# Tuning an antibody against the Peregrin bromodomain

Let's begin with a phenylalanine. It sits beside an isoleucine on a helix of the human Peregrin bromodomain, making a greasy patch near loops rich in polar and acidic residues.

Here is our target: MQLTPFLILLRKTLEQLQEKDTGNIFSEPVPLSEVPDYLDHIKKPMDFFTMKQNLEAYRYLNFDDFEEDFNLIVSNCLKYNAKDTIFYRAAVRLREQGGAVLRQA

And our starting antibody Fv: VH: QVQLQQSGPRLVRPSQTLSLTCAISGDSIFTSGKYWSWIRQSPSRGLEWLGRTSYAGRWHNDYAVSVKSRITVNPDTSRNQFTLQLNSVTPEDTALYYCARLKLSREPEENYLMYWGQGTLVTVSS VL: QSALTQPASVSGSPGQSITISCTGTSSDVEDLLSISWYQQHPDKAPKVLLYEVSKRASGVSSRFSGSKSGNTASLTISGLQAEDQADYHCSSLGFDIRWVFGGGTKLTVL

Computed backbone of the complex, before any changes:
């Protein structure tokens, strides 16, 4: 199976998704030292840096697995943070703008 | 105690580059979750956010639309400082310039500018 | 032109309470959840008083309180003192981590 065209597509798509996070709120893992109860609520943390590592480690063998991790970035944030926070609002916007990116890929 | 100390020239000629430095003590510029910003203040515009640099896996910059074509904010990790460069200045760029730090935190949730430099009044005049 | 509108000046006497308004003019008016307030004395950098509408920063007197109703956030200073004479700025932080400031309000204590 030739993975090179697929990996190129995923890299481009990931860059386009990350461009929608203009505040870089989702660029790195949620810092557990600052949020010690995070894993009590969130089973699978996800962020754009972790997605890049997964992509380069060949852990995305289809687009659905890639999209699932992007959706985790959003859903984890909506679950953990109250609706009246900047983090929640950023996740809502990322869901909308990222959904458009994913439909075009 | 986190302190931001500003330095740079106070008089700049029109069309030249305004350059200011913000030195950090009590904190490291090379940390995630912190946004190192420049803000200016003038009688006509009040407080105006200009831009920032931040580290999140790599260095990211974001600039206000009004100055985006002329501004650069650079980190200097070896000196624990960051700089402002504003090209092609005019008298409208005369202002009191501040550096400031935002620490975006979830526990407690904090999203305000606690640490400010002392301010540098820069006059753009021939 | 600022997307956050403040009165240019307010005044009060020692011991009185005064309120400074900050009104959003953008389509994100319901998002005034990230409003913060800064006090600025002459020749000094701004100092944070309140964040997230009503939360006091560490070391800030309980005389300073904040509220929101509709598209307007308010800073209330009770028991007005001479040292409260300063400029007061509201600001909001967008989800893109960009700051917007109001035009500022000069408080005079008479």

Every structure and outcome here is computed, not measured. H: and L: mark the antibody's heavy and light chains, each numbered sequentially; target residues have no prefix. Each variant builds on the current lead, and its edits are dropped unless I say we keep them.

## Asparagine in place of H:Arg52, phenylalanine in place of H:Glu107

Relative to the current lead, our starting antibody, this pair is predicted to bind far worse. In CDR-H2, asparagine loses arginine's hydrogen bond to the Thr22 backbone. In CDR-H3, phenylalanine removes a like charge near Asp37 and rests against Glu34 and Pro36. I suspect the lost bond, but we can't separate the edits.

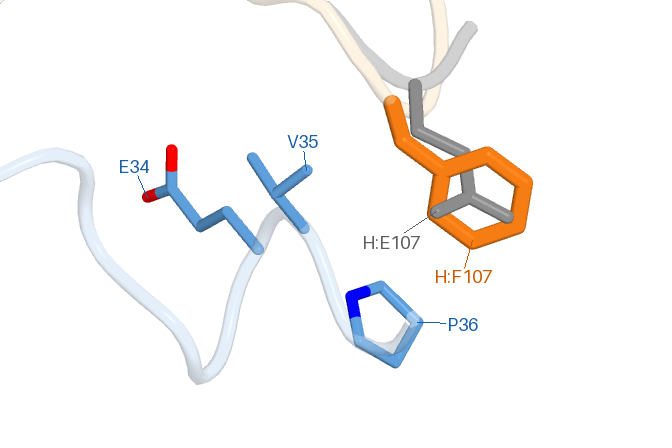
Phenylalanine (orange) in place of H:Glu107 (gray), with the target's Glu34, Val35 and Pro36 in blue. Here and below, any dashes link polar atoms that lie close in one sampled model; only those that persist from model to model count as bonds in the text.

## Glutamine in place of H:Asn111

I'd call this edit neutral for predicted binding. The CDR-H3 asparagine has no lasting contact, and the longer amide only grazes Ile86 and Phe87, presumably too lightly to matter.

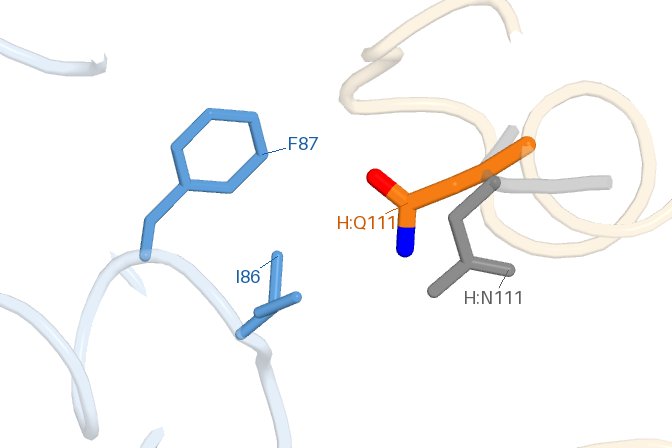
Glutamine in place of H:Asn111, beside Ile86 and Phe87.

## Leucine in place of H:Ser105

The computed verdict on leucine is essentially unchanged binding. Both side chains merely brush Glu34 and Phe87 from CDR-H3, so the extra hydrocarbon apparently finds little to cover.

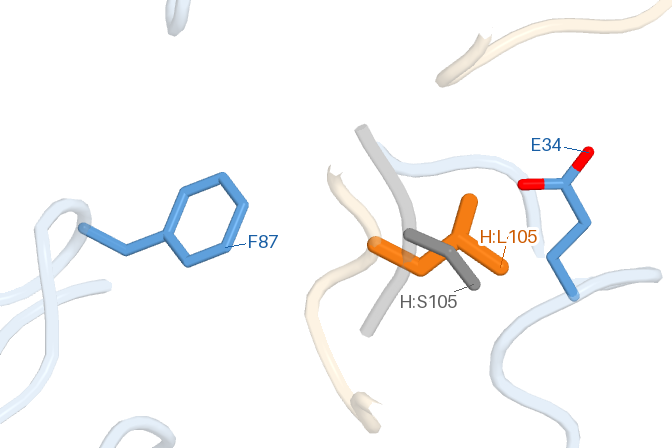
Leucine in place of H:Ser105, with Glu34 and Phe87.

## Glutamine in place of H:Arg106

Against the current lead, we expect this variant to bind worse. Arginine lies against Val35 and Phe87. Glutamine keeps Phe87 and hydrogen-bonds to Asn81, but leaves Val35, while its CDR-H3 neighbor H:Leu104 loses Phe87. The new bond seems not to repay the lost packing.

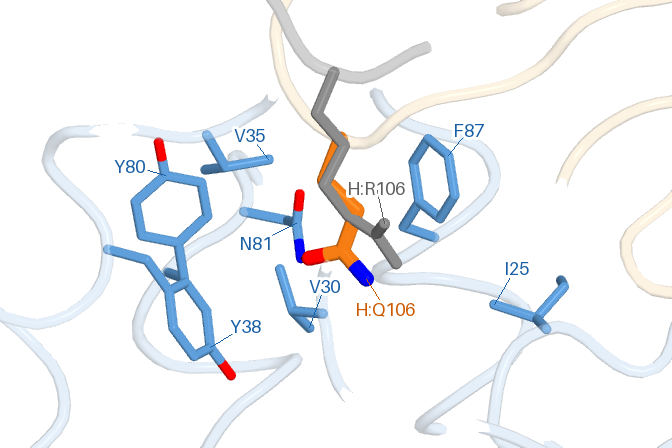
Glutamine in place of H:Arg106, among Val35, Asn81 and Phe87.

## Glutamine in place of L:Phe95

I'd call this one a draw for modelled binding. The CDR-L3 ring covers Arg89, Ala90 and Arg93. Glutamine still reaches the last two, suggesting that this stretch of helix doesn't demand an aromatic partner.

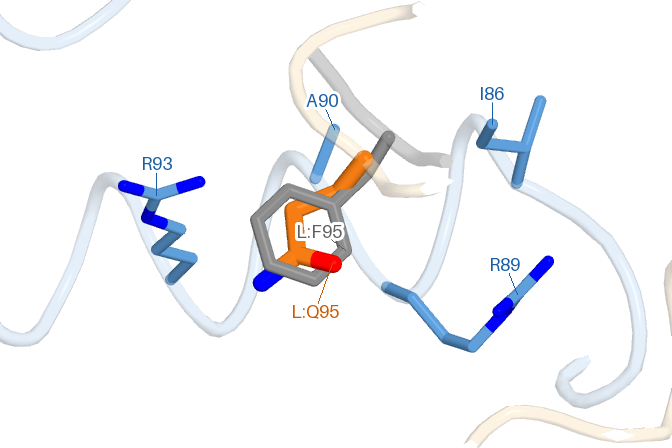
Glutamine in place of L:Phe95, with Arg89, Ala90 and Arg93.

## Threonine in place of H:Gly57, methionine in place of L:Ile35

The verdict is slightly improved predicted binding, and we keep both edits. In CDR-H2, threonine preserves glycine's backbone hydrogen bond to Glu28 and adds packing against Glu28 and Phe49. Neither CDR-L1 side chain holds a target contact. Threonine looks the likelier contributor, though this pair can't establish that.

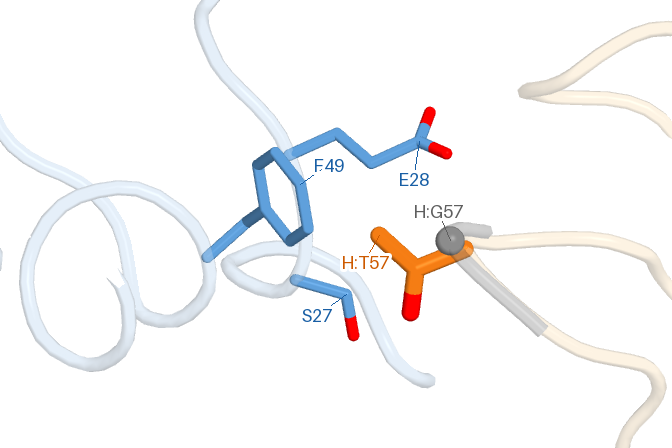
Threonine in place of H:Gly57, near Ser27, Glu28 and Phe49.

## Glutamate in place of H:Met114

Relative to the current lead, glutamate is predicted to bind about the same. Neither residue engages the target from this CDR-H3 position, and contacts elsewhere shuffle without evident benefit.

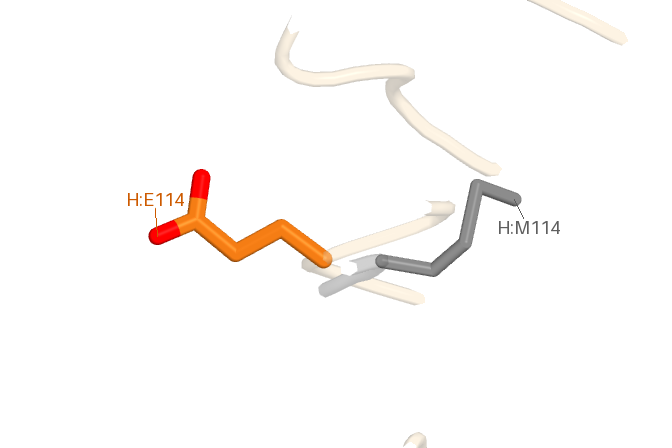
Glutamate in place of H:Met114, with no target residue close enough to draw.

## Threonine in place of H:Ile29

I'd call threonine a loser for predicted binding. Neither side chain has a steady target partner, so direct contacts don't explain it. Perhaps isoleucine supports the shape of CDR-H1.

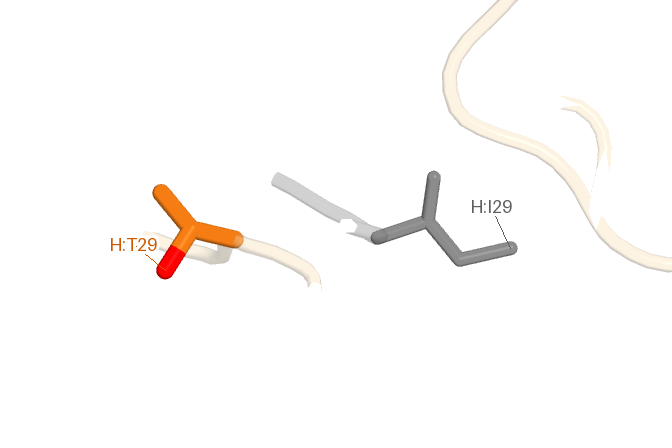
Threonine in place of H:Ile29, with the old binder laid onto the new pose and no target residue nearby.

## Methionine in place of H:Asn111

Here the computed verdict is little change in binding. In the current lead, asparagine leans on Ile86, and methionine adds Phe87. That looks chemically suitable, yet neither replacement here brings a gain.

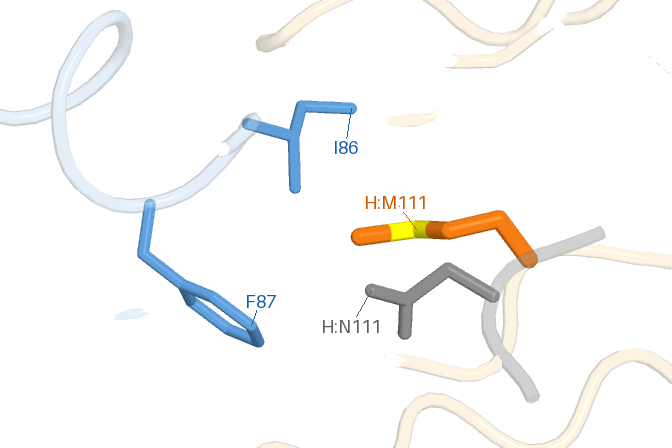
Methionine in place of H:Asn111, beside Ile86 and Phe87.

## Isoleucine in place of H:Tyr112, threonine in place of L:Ile97

Compared with the current lead, this pair is expected to bind slightly worse. CDR-H3 loses tyrosine's glancing touch on Ile86. In CDR-L3, threonine retains Ile25 and adds Gly23, but offers less hydrophobic surface. Either edit could be responsible.

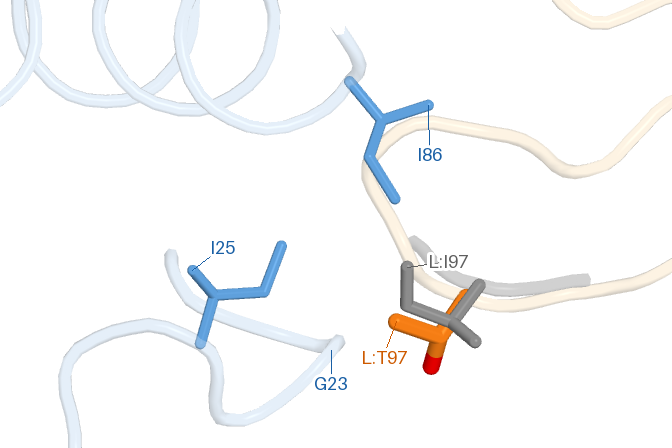
Threonine in place of L:Ile97, with Gly23, Ile25 and Ile86.

## Leucine in place of L:Ile97

I'd call leucine neutral for modelled binding. It keeps isoleucine's contact with Ile25 and adds Gly23 and Ile86, while L:Phe95 slips off Ala90. Those changes may cancel.

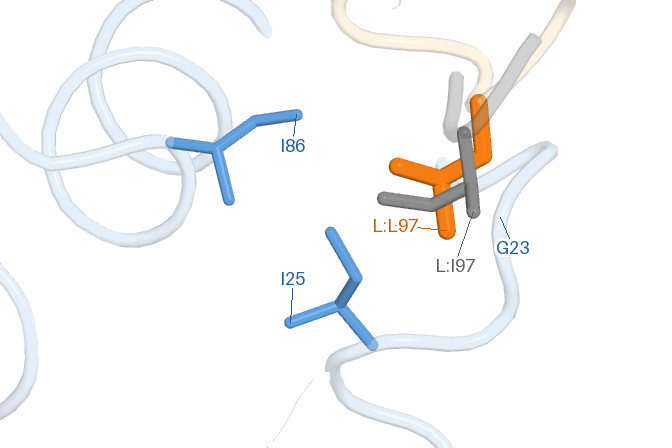
Leucine in place of L:Ile97, among Gly23, Ile25 and Ile86.

## Tyrosine in place of H:His60

The verdict on tyrosine is much the same predicted binding. The CDR-H2 histidine touches and hydrogen-bonds to Asn24. Tyrosine bonds to Gln18 instead and lies against Asn24 and Ser27, apparently a fair trade.

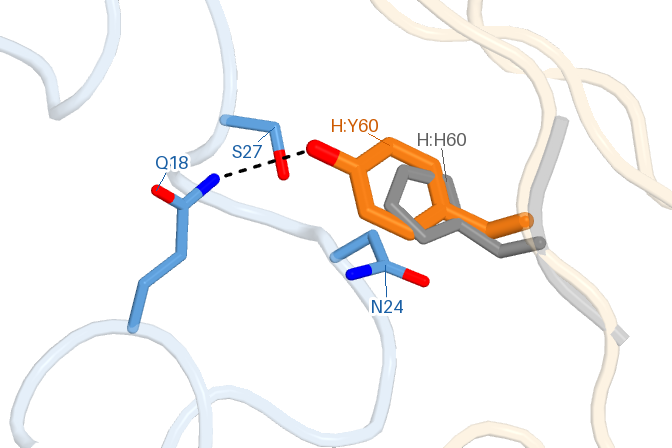
Tyrosine in place of H:His60, with Gln18, Asn24 and Ser27.

## Tyrosine in place of H:Ser32

Relative to the current lead, this edit is predicted to bind far worse. The small CDR-H1 serine hydrogen-bonds to Glu28. Tyrosine bonds to the Ile25 backbone instead and presses against Glu28 and Pro31, while H:Arg106 leaves Val30 and Phe87 for Tyr80. My inference is that the bulky ring disrupts the fit.

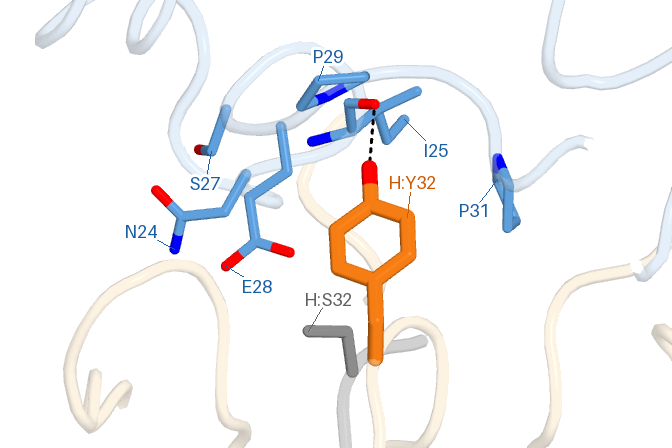
Tyrosine in place of H:Ser32, near Ile25, Glu28 and Pro31.

## Lysine in place of H:Glu110

I'd call lysine a winner for predicted binding, and we keep it. Neither residue makes a steady target contact. Elsewhere, H:Lys103 gains a salt bridge to Glu34, though L:Lys55 loses one to Asp84. Reversing this charge may reshape CDR-H3 or suit the acidic target loop nearby.

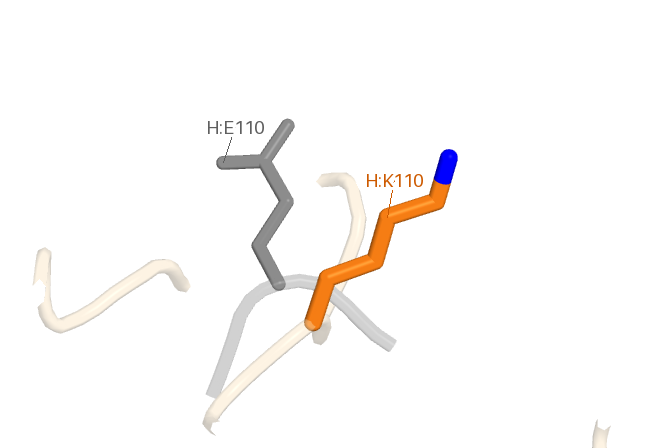
Lysine in place of H:Glu110, with no target residue in drawing range.

## Leucine in place of H:His60, valine in place of H:Ser105

The computed verdict on this pair is reduced binding. Leucine touches Thr22 and Asn24 but cannot supply histidine's hydrogen bond. Valine still skims Phe87 but no longer Glu34. Losing the polar group at H:60 is a plausible cause, although neither edit is isolated.

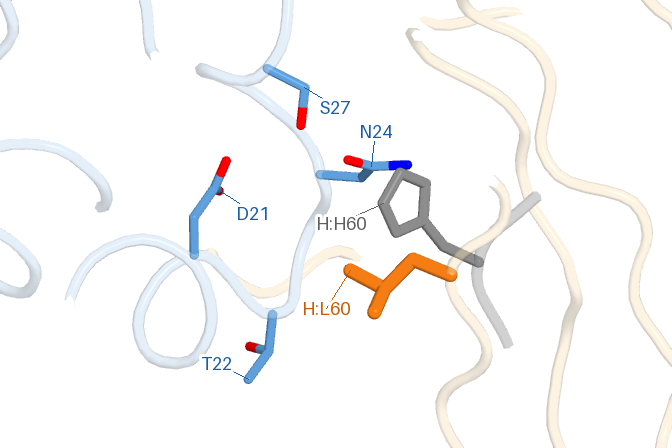
Leucine in place of H:His60, with Thr22 and Asn24.

## Glycine in place of H:Thr57

Against the current lead, the prediction is that this reversion probably binds worse. The backbone bond to Glu28 survives, but the packing against Glu28 and Phe49 goes. Since L:Met35 stays, this tentatively supports a role for threonine itself.

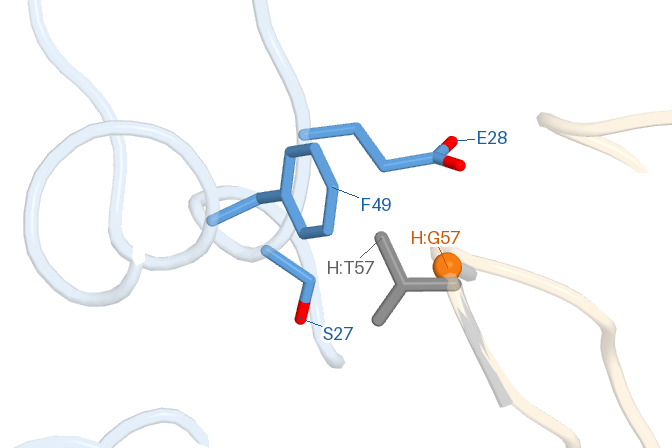
Glycine in place of H:Thr57, near Ser27, Glu28 and Phe49.

## Lysine in place of H:His60

I'd call this edit neutral for expected binding. Lysine trades the Asn24 hydrogen bond for bonds to the Gln18 and Asp21 backbones, lying along Thr22 and Asn24. As with tyrosine, another donor seems to serve.

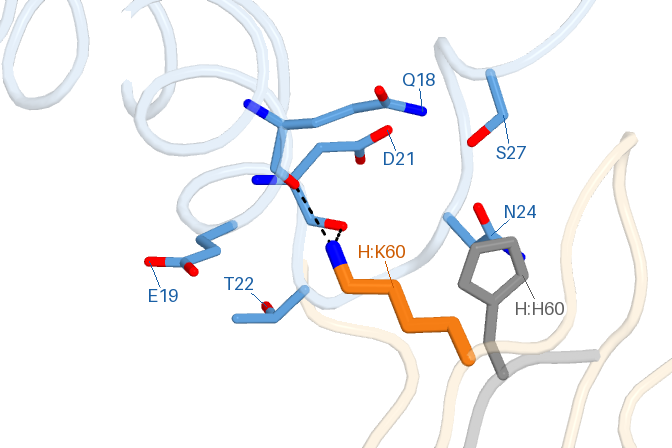
Lysine in place of H:His60, among Gln18, Asp21, Thr22 and Asn24.

## Glutamate in place of H:Met114, alongside H:Lys110

The verdict is improved predicted binding, and we keep the edit. Again neither side chain engages the target, but L:Leu33 and L:Phe95 now gain contact with Ile86. Only H:Lys110 distinguishes this background from the one where glutamate is neutral, so I infer that the two charges cooperate, perhaps in shaping CDR-H3.

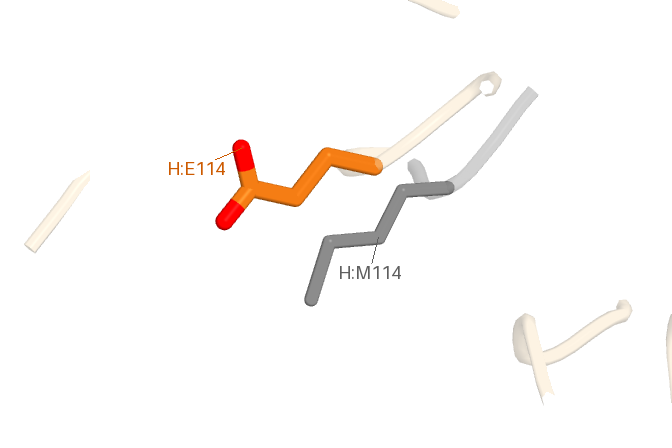
Glutamate in place of H:Met114, with no target residue near enough to show.

## The resulting design

That variant is our overall best, predicted to bind far better than the start, with a confidently modelled interface. It carries H:Thr57, H:Lys110, H:Glu114 and L:Met35.

Here is its sequence: VH: QVQLQQSGPRLVRPSQTLSLTCAISGDSIFTSGKYWSWIRQSPSRGLEWLGRTSYATRWHNDYAVSVKSRITVNPDTSRNQFTLQLNSVTPEDTALYYCARLKLSREPEKNYLEYWGQGTLVTVSS VL: QSALTQPASVSGSPGQSITISCTGTSSDVEDLLSMSWYQQHPDKAPKVLLYEVSKRASGVSSRFSGSKSGNTASLTISGLQAEDQADYHCSSLGFDIRWVFGGGTKLTVL

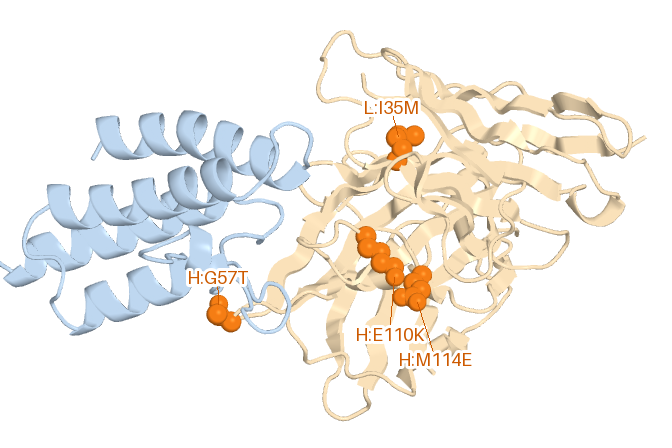
The final complex, with the target pale blue, the binder pale orange and the changed side chains as orange spheres.

## What does this target want?

Along the target's polar loop, the predictions favor hydrogen bonds: a small serine at H:32 for Glu28, probably arginine at H:52 for the Thr22 backbone, and a donor at H:60, whether histidine, tyrosine or lysine. Threonine at H:57 probably adds useful packing against Glu28 and Phe49.

Around Phe87 and Ile86, they favor hydrophobic cover, supplied by H:Leu104, the long side chain of H:Arg106, L:Leu33, L:Leu93 and L:Phe95, though L:95 tolerates glutamine in the starting antibody. Away from direct contact, they favor lysine at H:110 and, once that is present, glutamate at H:114.

They argue against a bulky ring at H:32, glutamine at H:106 and threonine at H:29. Be wary, too, of trading an existing hydrogen bond for extra packing: both of the largest predicted losses involve that exchange.